User: What surface does this antibody Fv cover on its target, a DUF1292 domain-containing protein from Bacillales?

Target: MKKRIKVTIADFTHLTENLNNPEELALYEAANGNTYDAEIEHDGYAIVDVTDEDYIELAPGEYQLMIEEWTNAGQIGERTLQTMSDPADDKALLYRTVDKEGTEIQAPQSLPKQVVELVANTWFGKKAKKIEE

Starting design: VH: DVQLQESGPSLVKPSQTLSLTCSVTGDSVGFKSWSWIRKFPGNRLEYMGYVNLKGEISYNPSLKSRISITRDTSKNQYYLDLNSVTTEDTATYYCANERLDYWGQGTLVTVSA VL: DIVLTQSPATLSVTPGNSVSLSCRASQSVGNVLHWYQQKSHESPRLLIKYASTLESGIPSRFSGSGSGTDFTLSINSVETEDFGMYFCQQSSSEPKTFGGGTKLEIK

Backbone model:
Amino acid sequence: MKKRIKVTIADFTHLTENLNNPEELALYEAANGNTYDAEIEHDGYAIVDVTDEDYIELAPGEYQLMIEEWTNAGQIGERTLQTMSDPADDKALLYRTVDKEGTEIQAPQSLPKQVVELVANTWFGKKAKKIEE
Amino acid sequence: DVQLQESGPSLVKPSQTLSLTCSVTGDSVGFKSWSWIRKFPGNRLEYMGYVNLKGEISYNPSLKSRISITRDTSKNQYYLDLNSVTTEDTATYYCANERLDYWGQGTLVTVSA
Amino acid sequence: DIVLTQSPATLSVTPGNSVSLSCRASQSVGNVLHWYQQKSHESPRLLIKYASTLESGIPSRFSGSGSGTDFTLSINSVETEDFGMYFCQQSSSEPKTFGGGTKLEIK
Repeated sequence: MKKRIKVTIADFTHLTENLNNPEELALYEAANGNTYDAEIEHDGYAIVDVTDEDYIELAPGEYQLMIEEWTNAGQIGERTLQTMSDPADDKALLYRTVDKEGTEIQAPQSLPKQVVELVANTWFGKKAKKIEE
Repeated sequence: DVQLQESGPSLVKPSQTLSLTCSVTGDSVGFKSWSWIRKFPGNRLEYMGYVNLKGEISYNPSLKSRISITRDTSKNQYYLDLNSVTTEDTATYYCANERLDYWGQGTLVTVSA
Repeated sequence: DIVLTQSPATLSVTPGNSVSLSCRASQSVGNVLHWYQQKSHESPRLLIKYASTLESGIPSRFSGSGSGTDFTLSINSVETEDFGMYFCQQSSSEPKTFGGGTKLEIK
């Protein structure tokens, strides 16, 4: 089963040492920063089809898993803060508030991860439990 | 279009080292992981191990003390060495990519006195 | 090691008929189970990946199903070029292992 990942290569040294196929290096460079569906191997390496004909291999630490489900991130009263990975922006989370039945009170918004953490800790998280919406 | 081709001796004496080369065209040894597999008489297949794009190796535990997989990215080749062979190592040896969707044609290696 | 047991060992079929080949794993492999065809004097050829995903270039008469420990490769309307050996292979747990194979032969 494939998992949604974002390519996050910080060190290209092992790739740039291999000079016999610069077209292959270009595939890694072009994929970096983008999201893909990946096959995750037993050893933690991810395999990503970047074109119909080619794939790349990513070591642990060269990709991050995208969360594809709403995760509870905090609570204030009977309202629950939920977050999910933003498929459009890897530095952001989708953020919403649901009632006790799971019904959306606030439509999802895309906010930087650091802002979502601040909101969760200050307004809707465990520290912000007394703030009413 | 990826192609793999095994080369090396077809006959090896017991106690010697079996050494094979896989030559790769249409893809880069340095950017992918590459495997060795063997098929014994009687159609039993055994996955032997791989070398990955960082040069790290993983071996089947049944072979760990005898097997070595190495590569030369400038020649676009990778290699199998199997030490201290016996007649039970007689098999057809295949090289293949990580996904096991591209295989070499195979080379029969007979271990006989 | 995960043992993959294929049955039957040999399957005789008249071209045009449909067949199913079985692969049973000694412990769950999830869906990380692949199917290969190998004809005489040829290398293995990947047919089905992840239990049910048809490899590019493989005829649609091939299909795969199953998860966990029980897997099936199906060939709808067998053609003469389909005769040969069929292997299942798991990559869920190290080391990767292969089944003992099913020989598909002309009746």

Expert: It covers an acidic face of strands and loops, including E39, E41, D43, D49 and E57, interspersed with Y45, I47 and Y55. Beside it lies a helical patch around L15, N18, E24 and Y28. Numbering is sequential along each chain; binder residues carry VH or VL, and the rest belong to the target. All structures and binding outcomes here are computed, not measured.

User: Each step builds on the best design so far, the template. What does VH F31L do?

Expert: Computed binding holds steady, so the template stays. In CDR-H1, phenylalanine rests against L15, N18, E24, L25 and Y28. The smaller leucine gives up packing against L25 and Y28 but reaches L19, apparently an even trade.

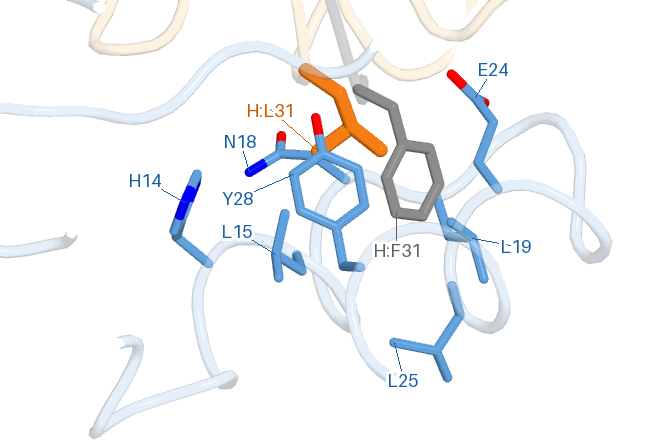
VH F31L near L15, L19 and Y28, with the old side chain gray, the new one orange and target residues blue. The close-ups each come from a single predicted structure, whose polar contacts are dashed; some don't hold up in repeat predictions, and the text doesn't count them.

User: What about VH K32Y?

Expert: That is expected to hurt badly, and it is dropped. This CDR-H1 lysine pairs with E24, hydrogen-bonds to the Y55 backbone and lies against Y55 and E57. The tyrosine variant cannot be placed reliably, so the cause is uncertain, but a flexible positive side chain plausibly suits these acidic surroundings.

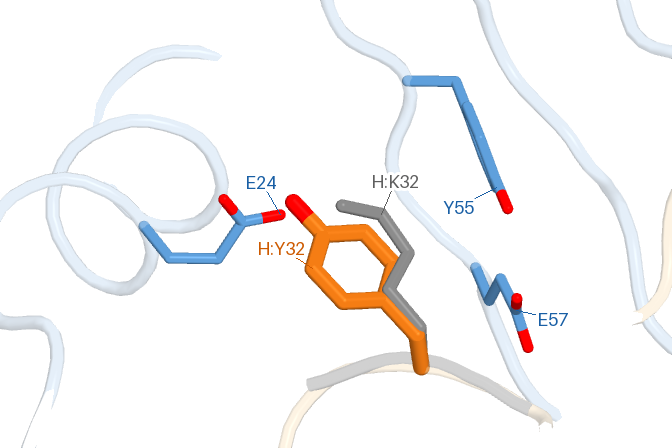
VH K32Y laid onto the template's pose, near E24, Y55 and E57.

User: And VH Y50K?

Expert: Computed binding goes up, making this the template. In CDR-H2, tyrosine's hydrogen bond to D43 becomes a salt bridge. Matching the target's charge probably outweighs the loss of a separate bridge between VH K54 and E62.

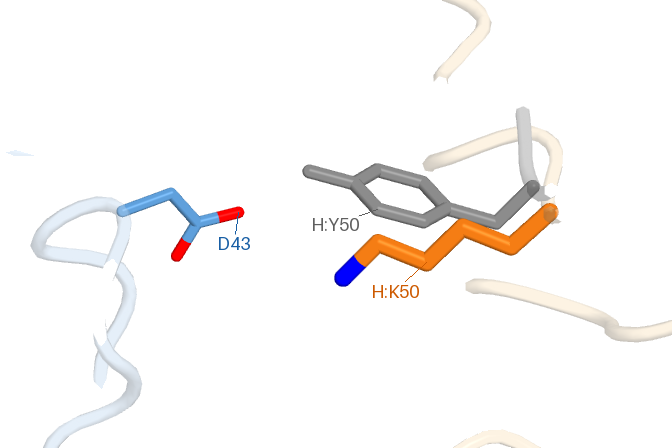
VH Y50K beside D43.

User: How does VH E98V fare?

Expert: It is expected to help and is carried forward. The CDR-H3 glutamate sits against I47 and E57, close to the like charge of E41. Valine packs against I47 and Y55, and VH K50 gains a salt bridge with E41. Relieving repulsion while covering hydrophobic surface is the likely benefit.

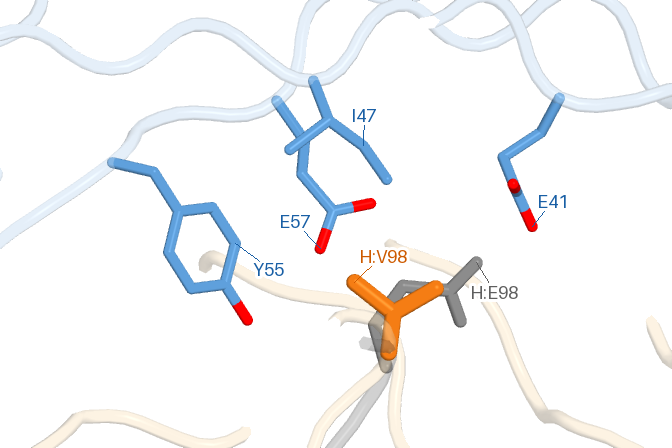
VH E98V among E41, I47, Y55 and E57.

User: What happens with VH F31Y + VL Y50K?

Expert: Computed binding falls sharply, and neither is kept. VH Y31 touches N18 and L19, losing phenylalanine's contacts with L15, N21, E24 and Y28. In CDR-L2, lysine trades tyrosine's K2 contact and E39 hydrogen bond for a salt bridge with D49. Either change could be responsible.

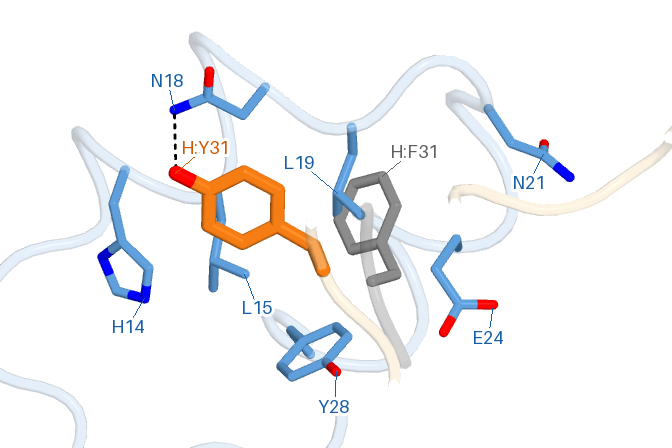
VH F31Y near L15, N18, L19 and Y28.

User: And VH F31R alone?

Expert: This is expected to hurt greatly and is set aside. Arginine stays against L15 and Y28 and adds a salt bridge with E24, but neighboring VH K32 loses its bonds to D54 and the Y55 backbone. A charge may fit poorly in this partly hydrophobic patch.

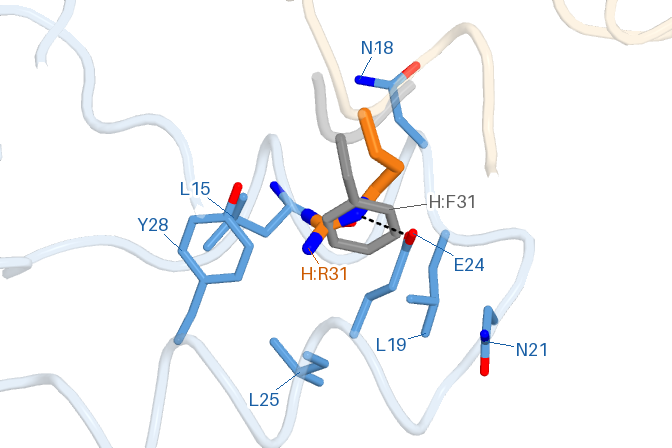
VH F31R near L15, E24 and Y28.

User: What does VH R99Y do?

Expert: Computed binding drops steeply, so arginine stays. From CDR-H3, it lies along I47 and Y55 and pairs with D49. Tyrosine keeps those neighbors, with a hydrogen bond replacing the salt bridge, while VH K32 loses its bond to Y55. The rigid ring may disturb the surrounding fit.

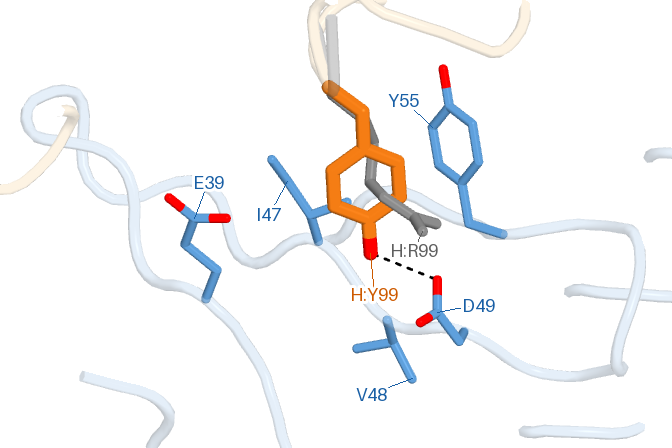
VH R99Y beside I47, D49 and Y55.

User: How about VH S28A?

Expert: No real difference is predicted, and serine remains. Both residues only graze N21 from CDR-H1, so the hydroxyl seems to contribute little in this template.

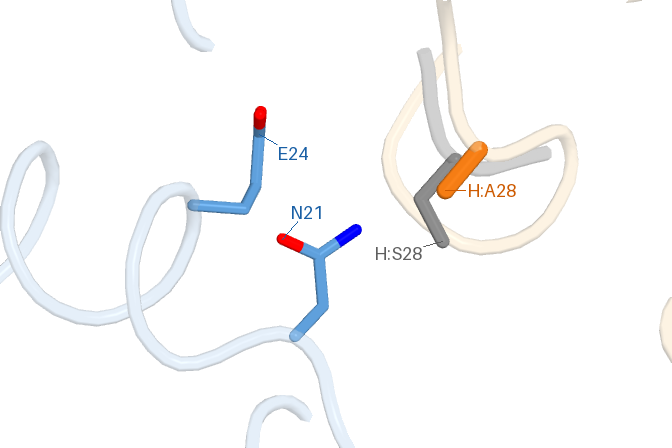
VH S28A near N21 and E24.

User: And VL E94T?

Expert: Computed binding stays level, leaving the template as it is. Threonine preserves this CDR-L3 position's contact with H42 and removes a negative charge near E41. The contacts don't explain why that relief brings no gain here.

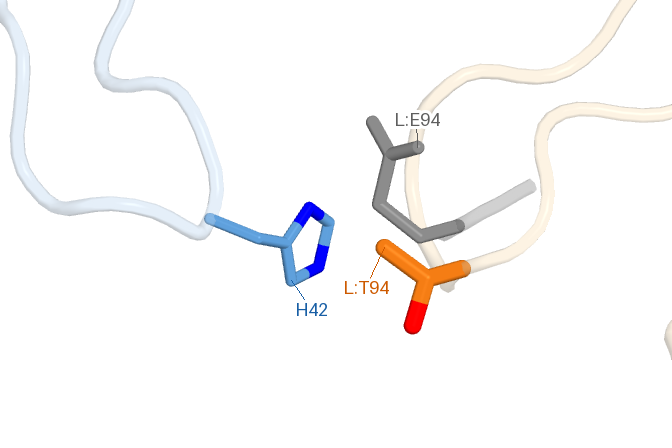
VL E94T beside H42.

User: What comes of VH N52H?

Expert: It is expected neither to help nor to hurt, and is not adopted. Like asparagine, histidine hydrogen-bonds to D43 and rests against Y45, so either seems able to fill this CDR-H2 role.

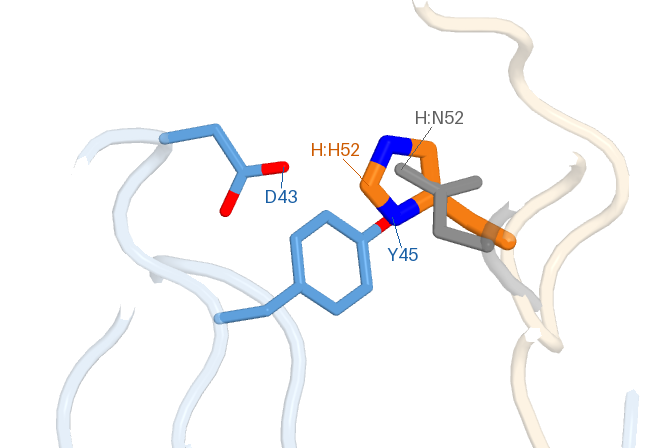
VH N52H beside D43 and Y45.

User: And VL V32W?

Expert: Computed binding is about the same, so valine stays. It only brushes M1 and E39 from CDR-L1. Tryptophan packs against M1, but covering a probably mobile chain end may be worth little.

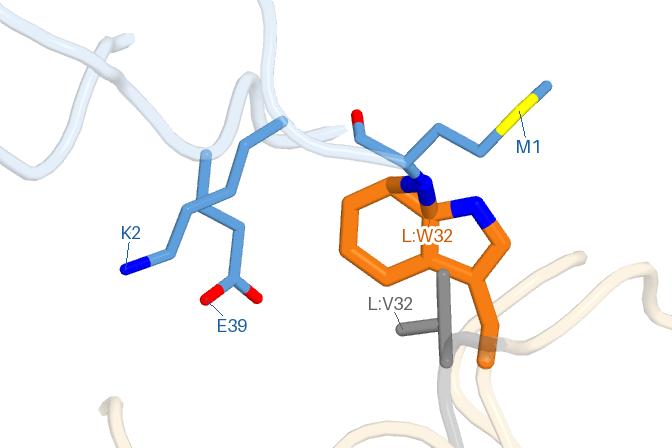
VL V32W near M1, K2 and E39.

User: What does VH F31L do on the current template?

Expert: Here it is expected to help, and it joins the template. Leucine keeps L15 and E24, leaving N21 and Y28 for N18 and L19. VH S28 gains hydrogen bonds to E24 and the N20 backbone, and the VH G30 backbone bonds to H14. The loop may settle better, though similar VH S28 bonds appear in the first step without benefit. The effect seems to depend on the surrounding design.

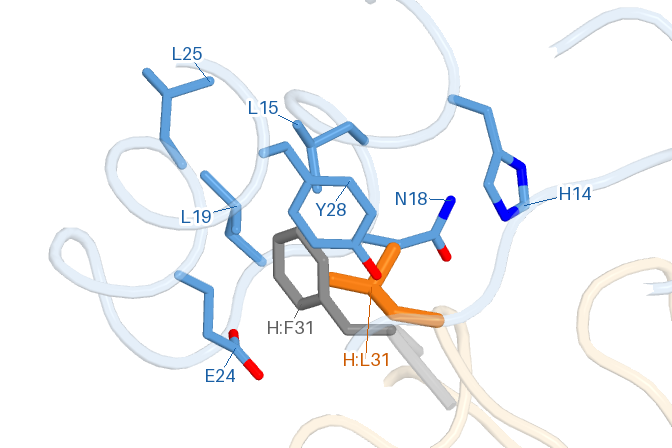
VH F31L among L15, N18, L19 and E24.

User: What about VH V98Q + VH R99H?

Expert: Computed binding goes down, and both are discarded. Glutamine keeps I47 and Y55 but exchanges E41 for E57. Histidine loses I47 and only hydrogen-bonds to D49, while VH K50 loses its salt bridge with D43. Weaker charge pairing may contribute, but the two changes cannot be separated.

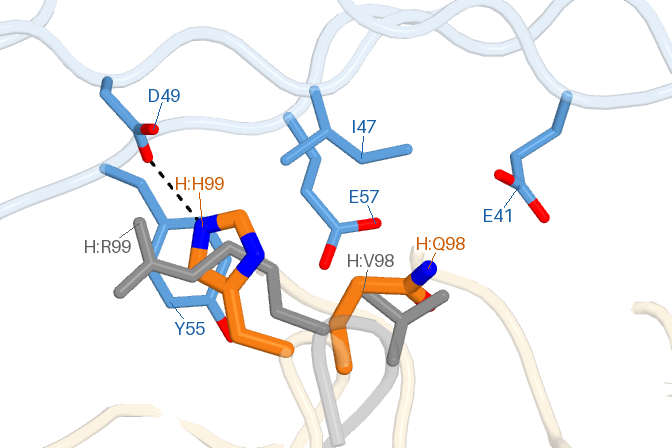
VH V98Q + VH R99H near E41, I47, D49, Y55 and E57.

User: And VL V32Q + VL Y50R?

Expert: The pair leaves computed binding essentially unmoved and is not kept. Glutamine loosens valine's contact with M1. Arginine turns tyrosine's hydrogen bond with E39 into a salt bridge, but puts a positive charge beside K2. These effects may cancel.

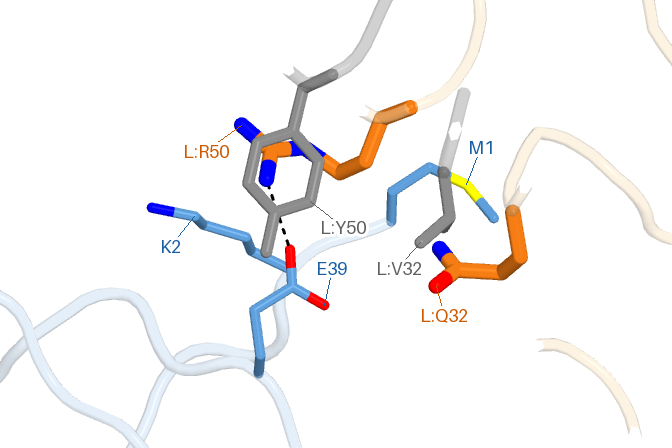
VL V32Q + VL Y50R near M1, K2 and E39.

User: How does VH K32L + VH R99W fare?

Expert: It is expected to hurt severely, so the template stands. Lysine's hydrogen bond to the Y55 backbone and arginine's salt bridge with D49 are both beyond these replacements. No dependable pose emerges, so new contacts are unknown and neither change can be singled out.

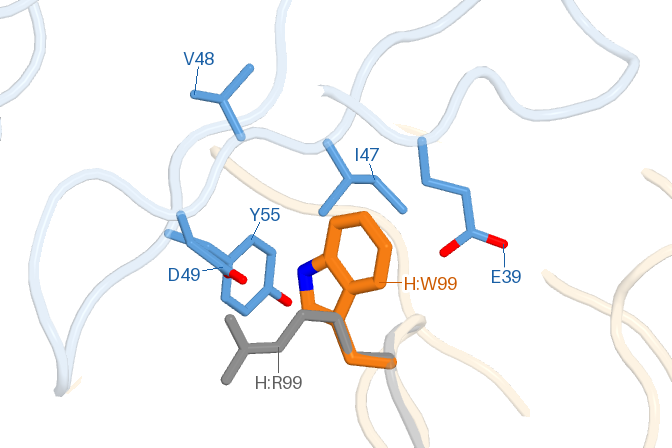
VH R99W laid onto the template's pose, near I47, D49 and Y55.

User: What about VH L53P + VL Y50R?

Expert: Computed binding goes up, and both enter the template. Proline keeps leucine's contact with Y45 but loses H14 and E57, while VL R50 again pairs with E39 beside K2. Proline might stiffen CDR-H2, but neither change is tested alone, so the credit belongs to the pair.

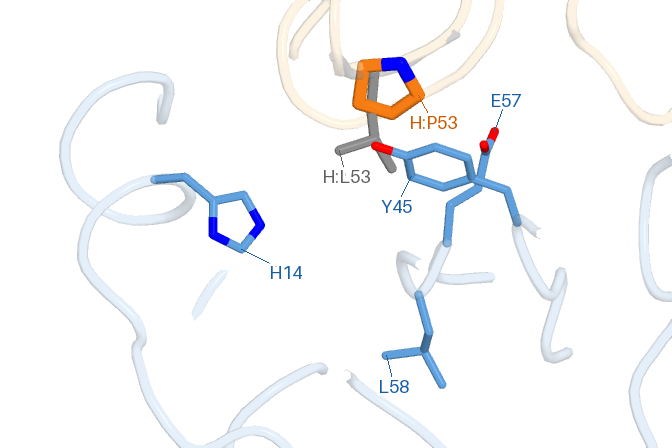
VH L53P near H14, Y45 and E57.

User: And VH R99S?

Expert: Little change in binding is predicted, and arginine is retained. Serine gives up D49 and Y55 and scarcely reaches I47, while VH N97 gains a hydrogen bond to Y55. The salt bridge thus seems dispensable in this template, suggesting that the earlier trouble with tyrosine has more to do with shape than charge.

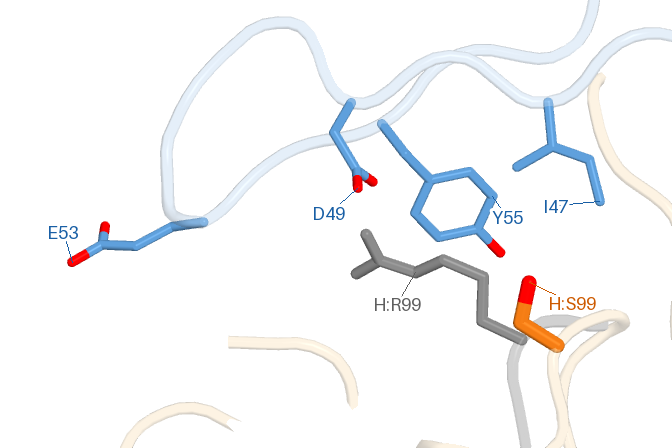
VH R99S near I47, D49 and Y55.

User: Which design comes out best, and what does this target want?

Expert: The best carries VH F31L + VH Y50K + VH L53P + VH E98V + VL Y50R. Its computed binding is far above the start's, with a confidently predicted interface.

Final design: VH: DVQLQESGPSLVKPSQTLSLTCSVTGDSVGLKSWSWIRKFPGNRLEYMGKVNPKGEISYNPSLKSRISITRDTSKNQYYLDLNSVTTEDTATYYCANVRLDYWGQGTLVTVSA VL: DIVLTQSPATLSVTPGNSVSLSCRASQSVGNVLHWYQQKSHESPRLLIKRASTLESGIPSRFSGSGSGTDFTLSINSVETEDFGMYFCQQSSSEPKTFGGGTKLEIK

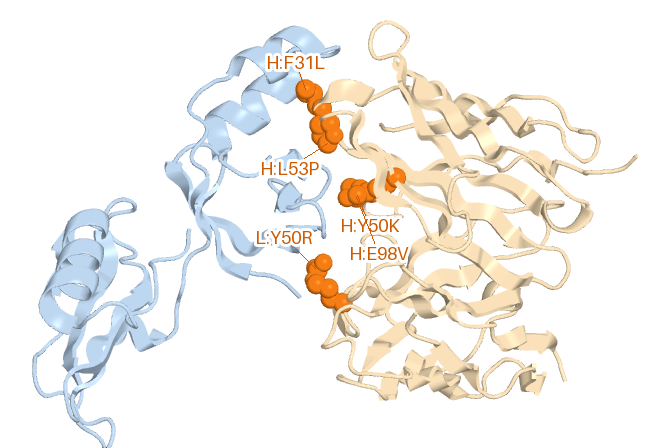
The whole final complex, with the target pale blue, the binder pale orange and side chains that differ from the start as orange spheres.

The predictions favor lysine at VH 50, facing E41 and D43, and a small hydrophobic residue such as valine at VH 98, over I47 and Y55. They also favor keeping lysine at VH 32, against Y55 and E57. VH 31 suits a nonpolar side chain beside L15, with leucine ahead in the later template. VH 52 accepts asparagine or histidine for bonding to D43. Proline at VH 53, against Y45, and arginine at VL 50, facing E39, are supported only together.

The changes tried at VH 28, VL 32 and VL 94 make little predicted difference. The things to avoid are an acid at VH 98, arginine at VH 31, tyrosine at VH 32 and probably aromatic rings at VH 99, where arginine or serine serves. Positive charge suits this acidic face in particular places, but an added salt bridge does not guarantee better computed binding.